# Tuning a minibinder against an Fe-S cluster assembly protein

The starting design is an 80-residue minibinder whose three helices rest against an Fe-S cluster assembly protein from Enterobacterales.

Target sequence: MKNDITKNIHYISTKHVSWNGLTLTDAAAQQILHLKNKDPNILGLKVTIKKSGCAGFTYLMDKVISLDDNILMYEHNGAKLFVPLYAMPFIDGTELDYVREGLNHMFKFNNPQAQHSCGCGESFSI

Starting binder: SGAQERRFRRITPAFQRDARVLMRRGLRRMAAEIPASESEGAIMRRLRRLQERVSRRLMRKYFGGDAEEFKAHLRFQDAQ

Backbone model:
């Protein structure tokens, strides 16, 4: 076992950063609860990111059936939104909304860190 | 010491806000370097390097580069 002296160098972690956290509008919370009512195995929605070919990042949303390690949870009106810790630097402060866009309803990410959005708001740059 | 703890309590809100600002700023710079196909693990490694850079900057700003005081302050925050 290597007891590396670099392991004794203290660096900031998520505990030393005052994350703003994510929020849900009433509309977004209602939609999450609607999905949960249709499938009681659903605990909530998870938001993460991946690198996009549009020179930015894409939001990914998945239904959560069981919890993974190292996940943060935000709650509004009983609706639960989960965020993996690694995604927080990219999406901290995001308000998740549920809006009508033309003929469809969709989740909308109001991310104050985003400089530009690509397409219908599914991709963003920082 | 009691004096050190009073100082730590005084500076912690600004320290944590600065940490958030610096992390977001560094993330924007980091994003220009990330390839489109970058893996989750590689993103985590880049994030860790950013945390190291931000830590060095906070250590200089609040503690004049004194690593032992910086570590003590982090331990103080962990205990809160």

Helix 1 runs from the target's Ile12–Ser18 loop across to its Pro89 and Phe90, and the binder loop that follows passes target Lys51. Helix 2 meets target Tyr86, Tyr11 and Ile12, while helix 3 lies against target His10, Tyr11 and His16. All structures and binding outcomes here are predictions, with no experimental measurements behind them.

## 1. Arg17→Gln + Leu74→Trp

Binder Arg17 grazes target Ser18, while Leu74 nestles against target His10, Tyr11 and His16. The double variant is predicted to bind far less tightly than the starting design, which stays in place. No reliable pose emerges. Tryptophan may be too bulky for the leucine's niche, though the two replacements cannot be judged separately.

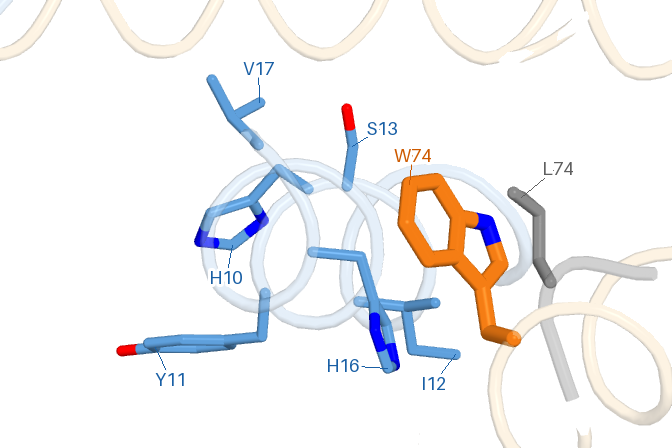
Leu74→Trp near target His10, Tyr11 and His16, with the old side chain gray, the new one orange and target residues blue. In every panel, a dashed line is a polar contact in that particular model; the text counts only contacts that most of the models share.

## 2. Ile34→Pro

In the binder's loop, Ile34 leans on target Lys51. Proline seems to leave predicted affinity about where it was, and is not kept. It only brushes Lys51, suggesting that close side-chain packing here contributes little.

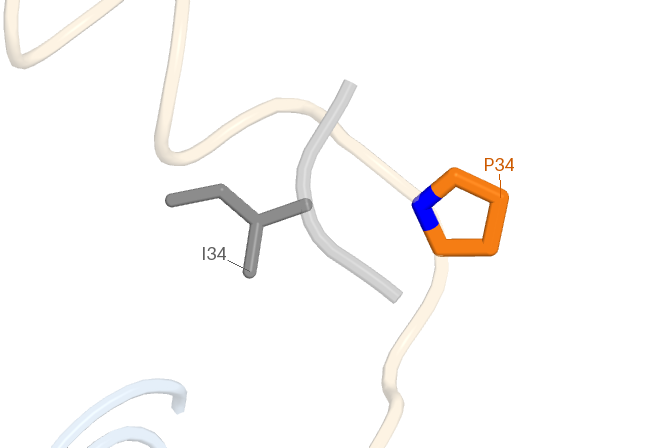
Ile34→Pro, with the old binder laid onto the new pose and no target residue near enough to draw.

## 3. Arg28→Met + Ile43→Phe

Arg28 on helix 1 skims target Gln115 and Ile126, and Ile43 on helix 2 just reaches target Phe90. In the model, this variant binds about as tightly as the start, so neither replacement stays. Met28 lies against target Pro89, Phe90 and Ile126, and Phe43 against Tyr86, while binder Leu27 loses Ile126. Extra hydrophobic contact does not automatically pay.

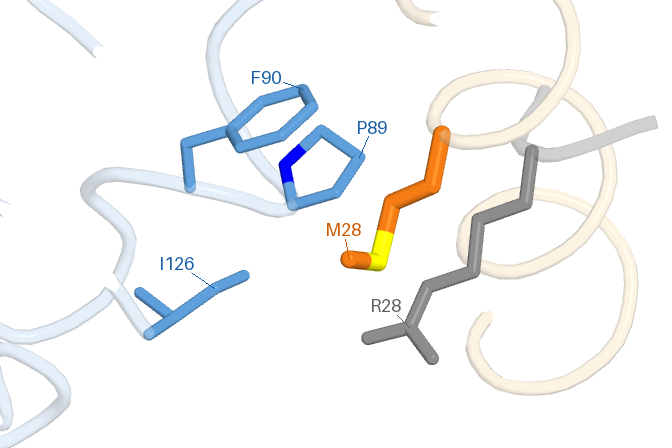
Arg28→Met beside target Pro89, Phe90 and Ile126, with the old binder laid onto the new pose.

## 4. Glu38→Trp

Binder Glu38, in the loop, lightly contacts target Lys51. The variant is expected to bind on par with the start and is set aside. Tryptophan covers target Lys51 and Phe57, but binder Leu74 loses target Tyr11, perhaps offsetting any gain.

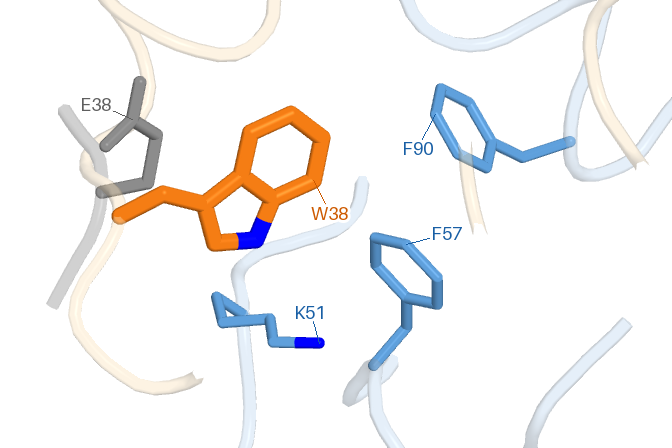
Glu38→Trp with target Lys51, Phe57 and Phe90.

## 5. Ala36→Leu + Gln77→Arg

The binder's Ala36 skirts target Lys51, Ser52 and Gly53, and Gln77 on helix 3 rests on target His16. Predicted affinity falls sharply, and the pair is dropped. There is no trustworthy pose to inspect. Arginine's positive charge might sit poorly near target Lys15, but the larger loop residue could also be responsible.

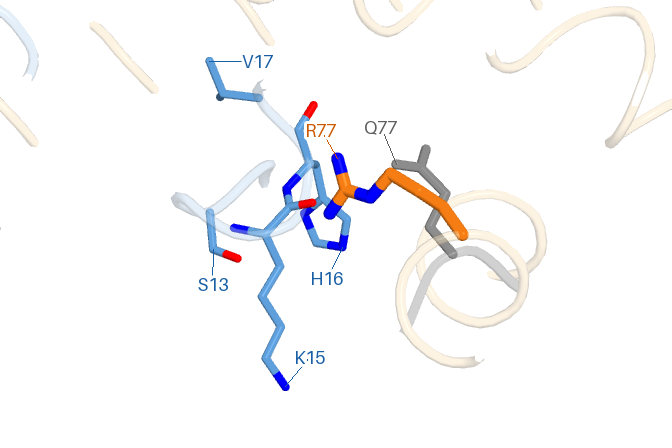
Gln77→Arg laid onto the earlier design's pose, near target Ser13, Lys15, His16 and Val17.

## 6. Arg24→Ser + Met44→Glu

Arg24 on helix 1 contacts target Gln113, and Met44 on helix 2 lies against target Tyr86. The model estimates that this pair boosts binding, making it the best design so far.

Ser24 only grazes target Trp19 and Pro89, and Glu44 has no steady partner. The gains appear nearby: binder Arg28 hydrogen-bonds to target Gln113 and the Pro89 backbone, and binder Ala31 meets target Phe90, although binder Leu27 loses Phe90 and Ile126. A smaller residue at 24 may let Arg28 settle in, but neither replacement can take sole credit.

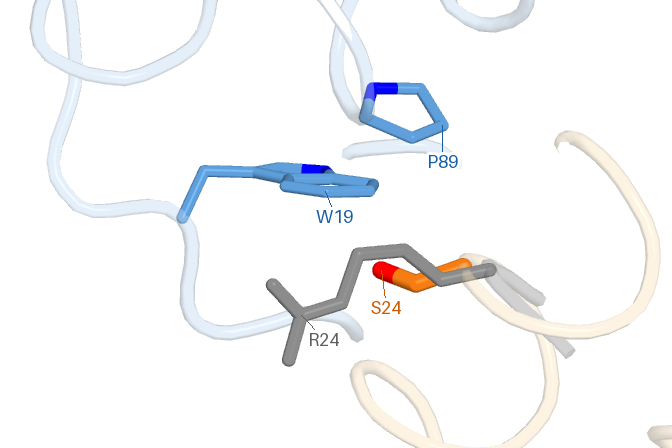
Arg24→Ser near target Trp19 and Pro89, with the old binder laid onto the new pose.

## 7. Arg17→Glu + Leu74→Met

Binder Arg17 still brushes target Ser18, and Leu74 sits against target Tyr11 and His16. By prediction, this variant may well bind less tightly than the round 6 design, which stands. Glu17 hydrogen-bonds to Ser18, and Met74 touches target Ile12 and His16. However, binder Arg20 loses its bond to the Ser18 backbone, while binder Ala19 and Glu52 part from target Val17 and Tyr11. Together, these losses may outweigh the gains.

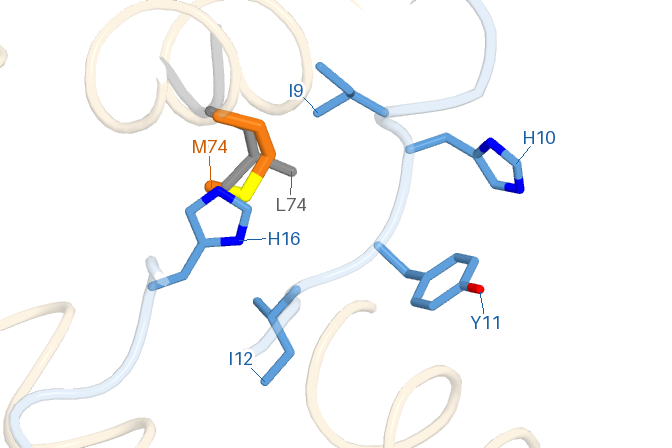
Leu74→Met among target His10, Tyr11, Ile12 and His16.

## 8. Phe70→Gln + Gln77→Arg

On helix 3, Phe70 just reaches target His10 and Ile12, and Gln77 rests on target His16. The pair appears to leave computed affinity much lower and is discarded. No dependable pose forms. Arg77 is now a repeat suspect, although losing Phe70 could instead loosen the binder's own hydrophobic packing.

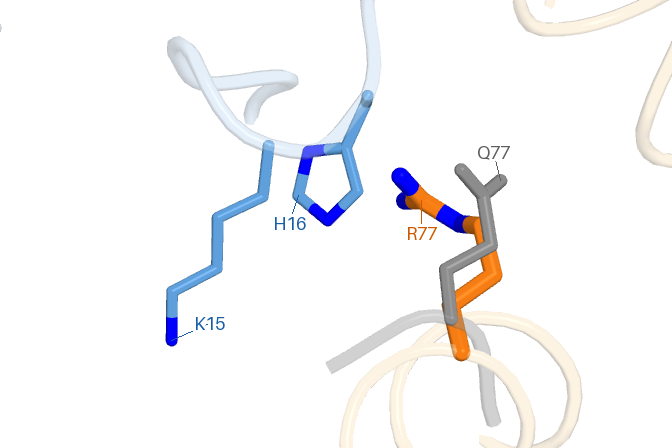
Gln77→Arg laid onto the earlier design's pose, beside target Lys15 and His16.

## 9. Ile34→Leu

In the best design so far, Ile34 makes only glancing contact with target Lys51. The leucine variant is modelled to bind about as tightly and is not adopted. Its contact is just as faint, again suggesting that this side chain matters little.

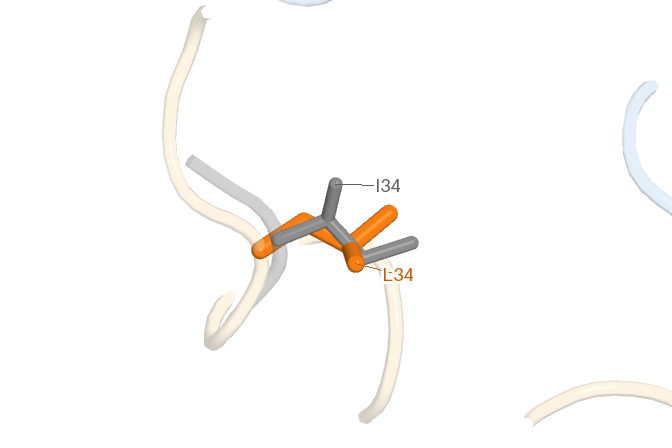
Ile34→Leu, with no target residue close enough to show.

## 10. Leu27→Ile

Leu27 on helix 1 presses against target Tyr86 and Pro89. The variant is expected to show stronger binding and becomes the best design so far. Isoleucine keeps both contacts and adds target Leu85. It is the same size as leucine but branches closer to the backbone, a shape that probably fits this hydrophobic patch better.

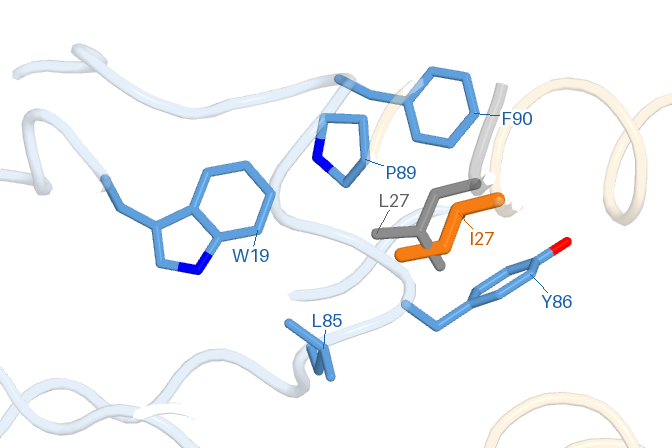
Leu27→Ile with target Trp19, Leu85, Tyr86, Pro89 and Phe90.

## 11. Gln16→His + Phe70→Thr

Binder Gln16 lies along target His16, Val17 and Ser18, with its backbone hydrogen-bonded to Ser18. Binder Phe70 skims target His10 and Ile12. Predicted affinity is greatly diminished, so both original residues stay. The binder cannot be placed with confidence. Histidine may fit the target loop poorly, but both variants lacking Phe70 fare this way, hinting that its ring supports the fold.

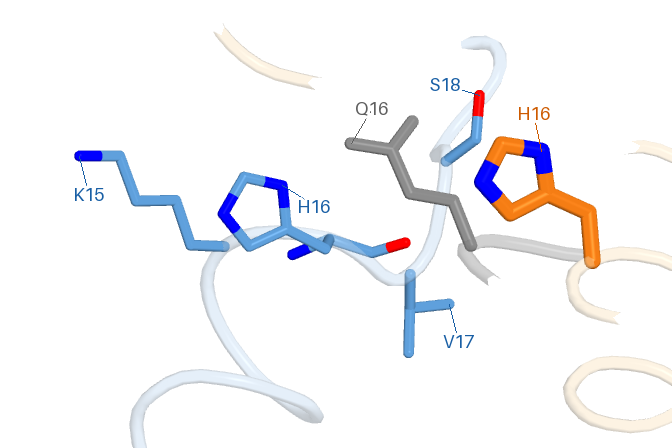
Gln16→His beside target Lys15, His16, Val17 and Ser18.

## 12. Ala31→Gly + Ala32→Met

Near the end of helix 1, Ala31 touches target Phe90 and makes a backbone hydrogen bond to target Lys51, which Ala32 grazes. The model estimates essentially unchanged binding, and the pair is left behind. Both new residues merely brush Lys51, and binder Ile34 loses its backbone bond to it. Those contacts seem dispensable here, unless the replacements offset each other.

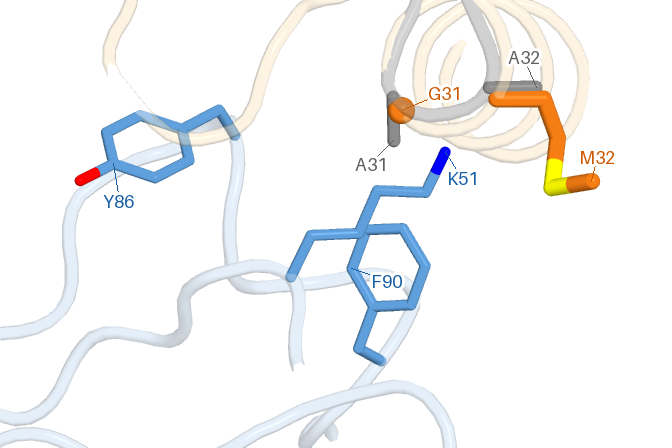
Ala31→Gly + Ala32→Met near target Lys51, Tyr86 and Phe90.

## 13. Ile27→Val

Binder Ile27 spans target Leu85, Tyr86 and Pro89. Taken alone, this replacement is predicted to weaken binding, so isoleucine stays. The pose shifts, leaving Val27 on target Pro89 and Phe90, and binder Ser24 loses its packing and Arg28 its hydrogen bond with Pro89. Valine branches like isoleucine but is a carbon shorter, so the site apparently needs reach as well as shape.

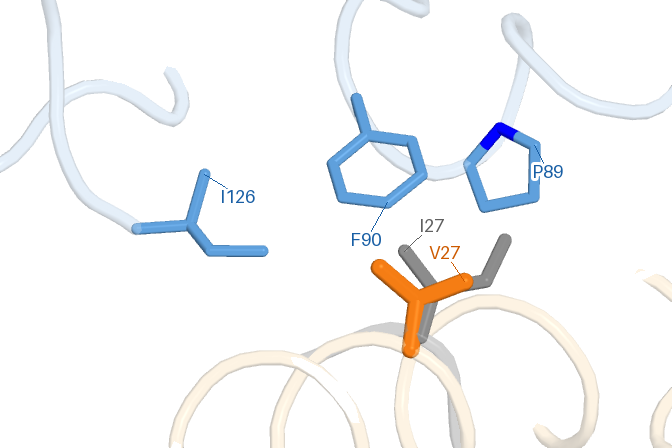
Ile27→Val near target Pro89, Phe90 and Ile126, with the old binder laid onto the new pose.

## 14. Ala31→Met

Binder Ala31 offers a methyl group to target Phe90 and a backbone hydrogen bond to target Lys51. Methionine appears to raise predicted affinity, giving a new best design so far. It preserves both contacts and reaches target Tyr86. On helix 2, Glu40 now lies against and hydrogen-bonds to Tyr86, and Gln51 meets target Leu85. The long, flexible side chain plausibly fills space beside the two aromatic rings that alanine and glycine leave empty.

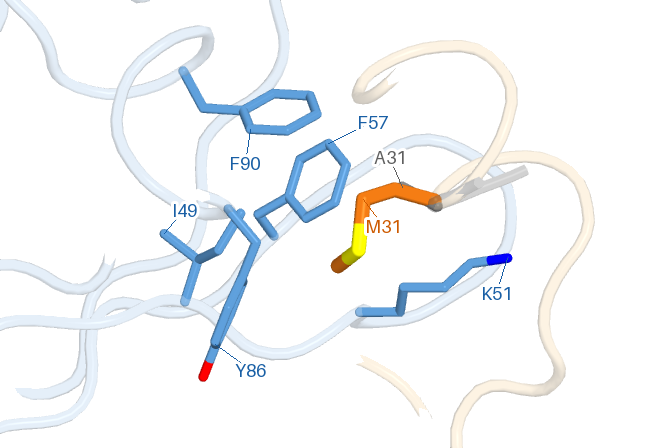
Ala31→Met among target Ile49, Lys51, Phe57, Tyr86 and Phe90.

## 15. Arg20→Tyr + Gln77→Leu

Arg20 on helix 1 lies over target Val17 and Trp19 and hydrogen-bonds to Ser18, while binder Gln77 contacts target His16. This variant is computed to bind about as tightly as the round 14 design, which is retained. Tyr20 and Leu77 keep the same packing partners, which may be enough. The bonds from position 20 vanish, as do several of binder Gln16's contacts with the same loop.

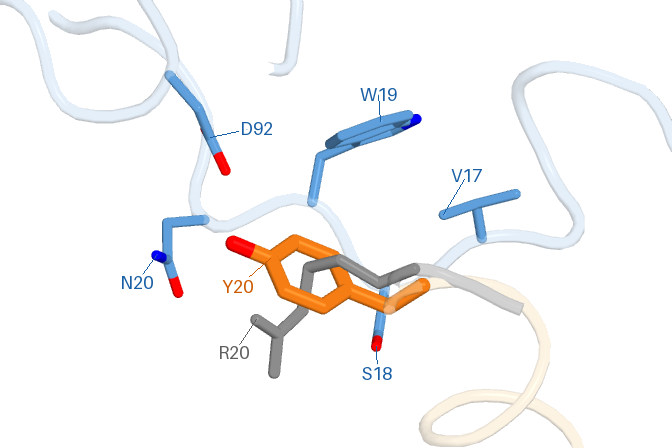
Arg20→Tyr with target Val17, Ser18, Trp19, Asn20 and Asp92.

## 16. Arg20→Asp

Binder Arg20, against target Val17, Ser18 and Trp19, now gives way to a short acidic residue. Binding is expected to be on par with the best design so far, and arginine stays. Asp20 touches Ser18 and bonds to its backbone, and binder Met23 picks up Val17, while binder Gln16 again loses contacts. Positive charge seems unnecessary at position 20.

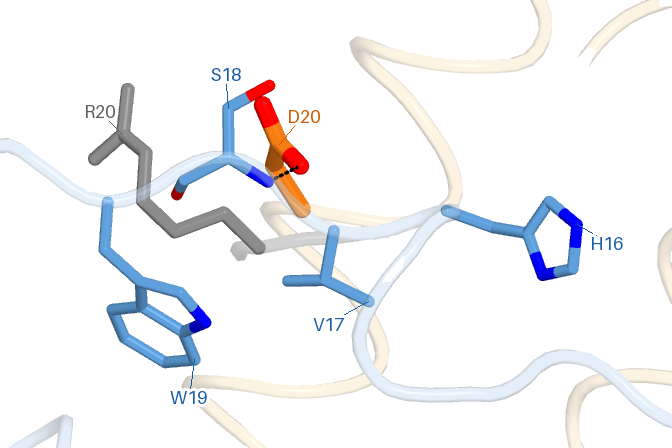
Arg20→Asp beside target His16, Val17, Ser18 and Trp19.

## 17. Arg48→Glu

Arg48 on helix 2 rests on target Tyr11 and hydrogen-bonds to it. Predicted affinity is roughly retained, and the replacement is not carried forward. Glutamate scarcely reaches Tyr11, so the arginine's interaction probably adds little, as often happens when water competes for a hydrogen bond.

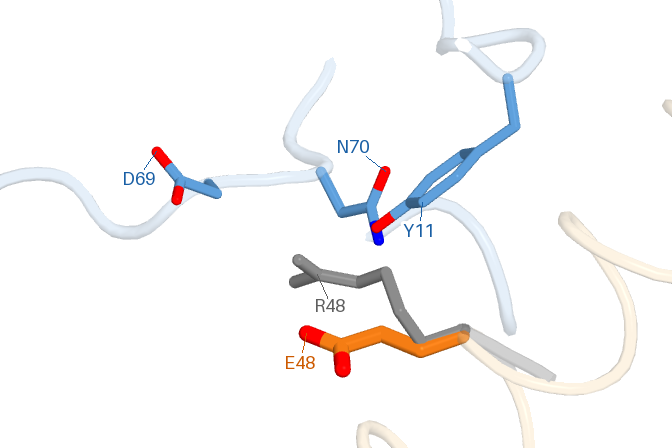
Arg48→Glu near target Tyr11, Asp69 and Asn70.

## 18. Pro35→Asp + Gln77→Trp

Pro35 in the binder's loop has no lasting target contact, while Gln77 sits on target His16. The model estimates diminished binding, and the pair is dropped. Asp35 also lacks a partner, while Trp77 lies against target Lys15 and His16 and bonds to the Lys15 backbone. Binder Gln16 loses the same contacts as in rounds 15 and 16, where no cost shows, so the contacts do not explain this result.

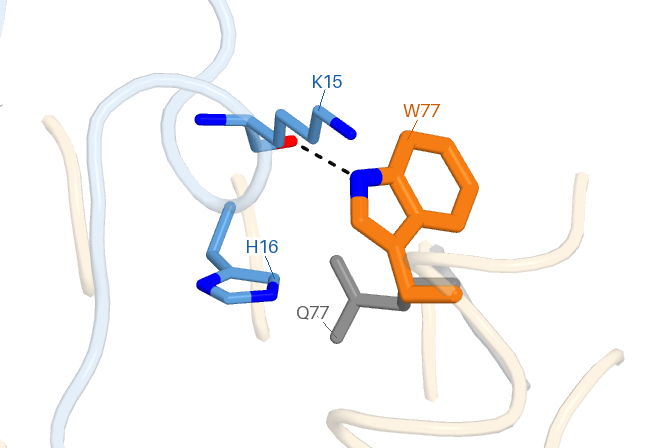
Gln77→Trp beside target Lys15 and His16.

## The best design and what the target wants

The overall best is the round 14 design, carrying Arg24→Ser + Leu27→Ile + Ala31→Met + Met44→Glu. It is predicted to bind far better than the start, with a confidently modelled interface.

Final binder: SGAQERRFRRITPAFQRDARVLMSRGIRRMMAEIPASESEGAIERRLRRLQERVSRRLMRKYFGGDAEEFKAHLRFQDAQ

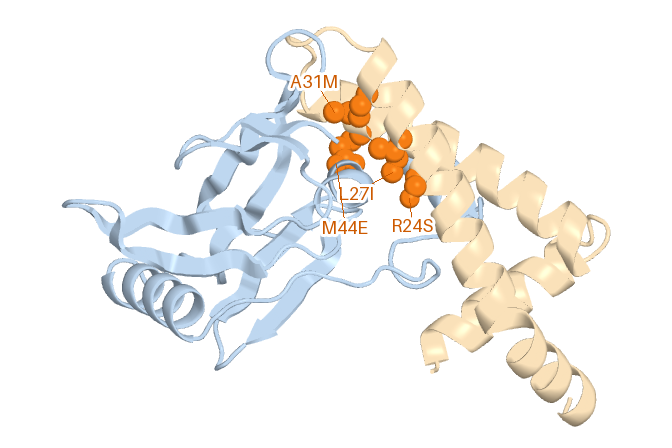
The final complex, with the target pale blue, the binder pale orange and side chains that differ from the start as orange spheres.

Above all, the predictions favor well-fitted hydrophobic side chains on the target's Leu85, Tyr86, Pro89 and Phe90. Single replacements support isoleucine over leucine or valine at binder position 27, and methionine over alanine at 31. Binder Ser24 and Glu44 are favored as a pair. Around them, binder Arg28 bonds to the target's Pro89 backbone, and binder Glu40 bonds to target Tyr86 and forms a salt bridge with Lys46.

The other main surface is the target loop from His10 to Trp19. The binder's nonpolar Phe15, Met23, Val54 and Leu58 surround target Ile12, while its Gln16, Gln51, Ser55 and Asp78 supply hydrogen bonds, though most of these positions are untested. The predictions favor keeping binder Gln16, Phe70 and Leu74 and avoiding arginine or tryptophan at 77, with the caution that each warning comes from paired replacements.

Binder positions 20, 34, 38 and 48 tolerate the replacements tried, including charge reversals at 20 and 48. Adding aromatic bulk at 38 or 43 brings no predicted gain in these variants, so the fit at 27 and 31 deserves attention first.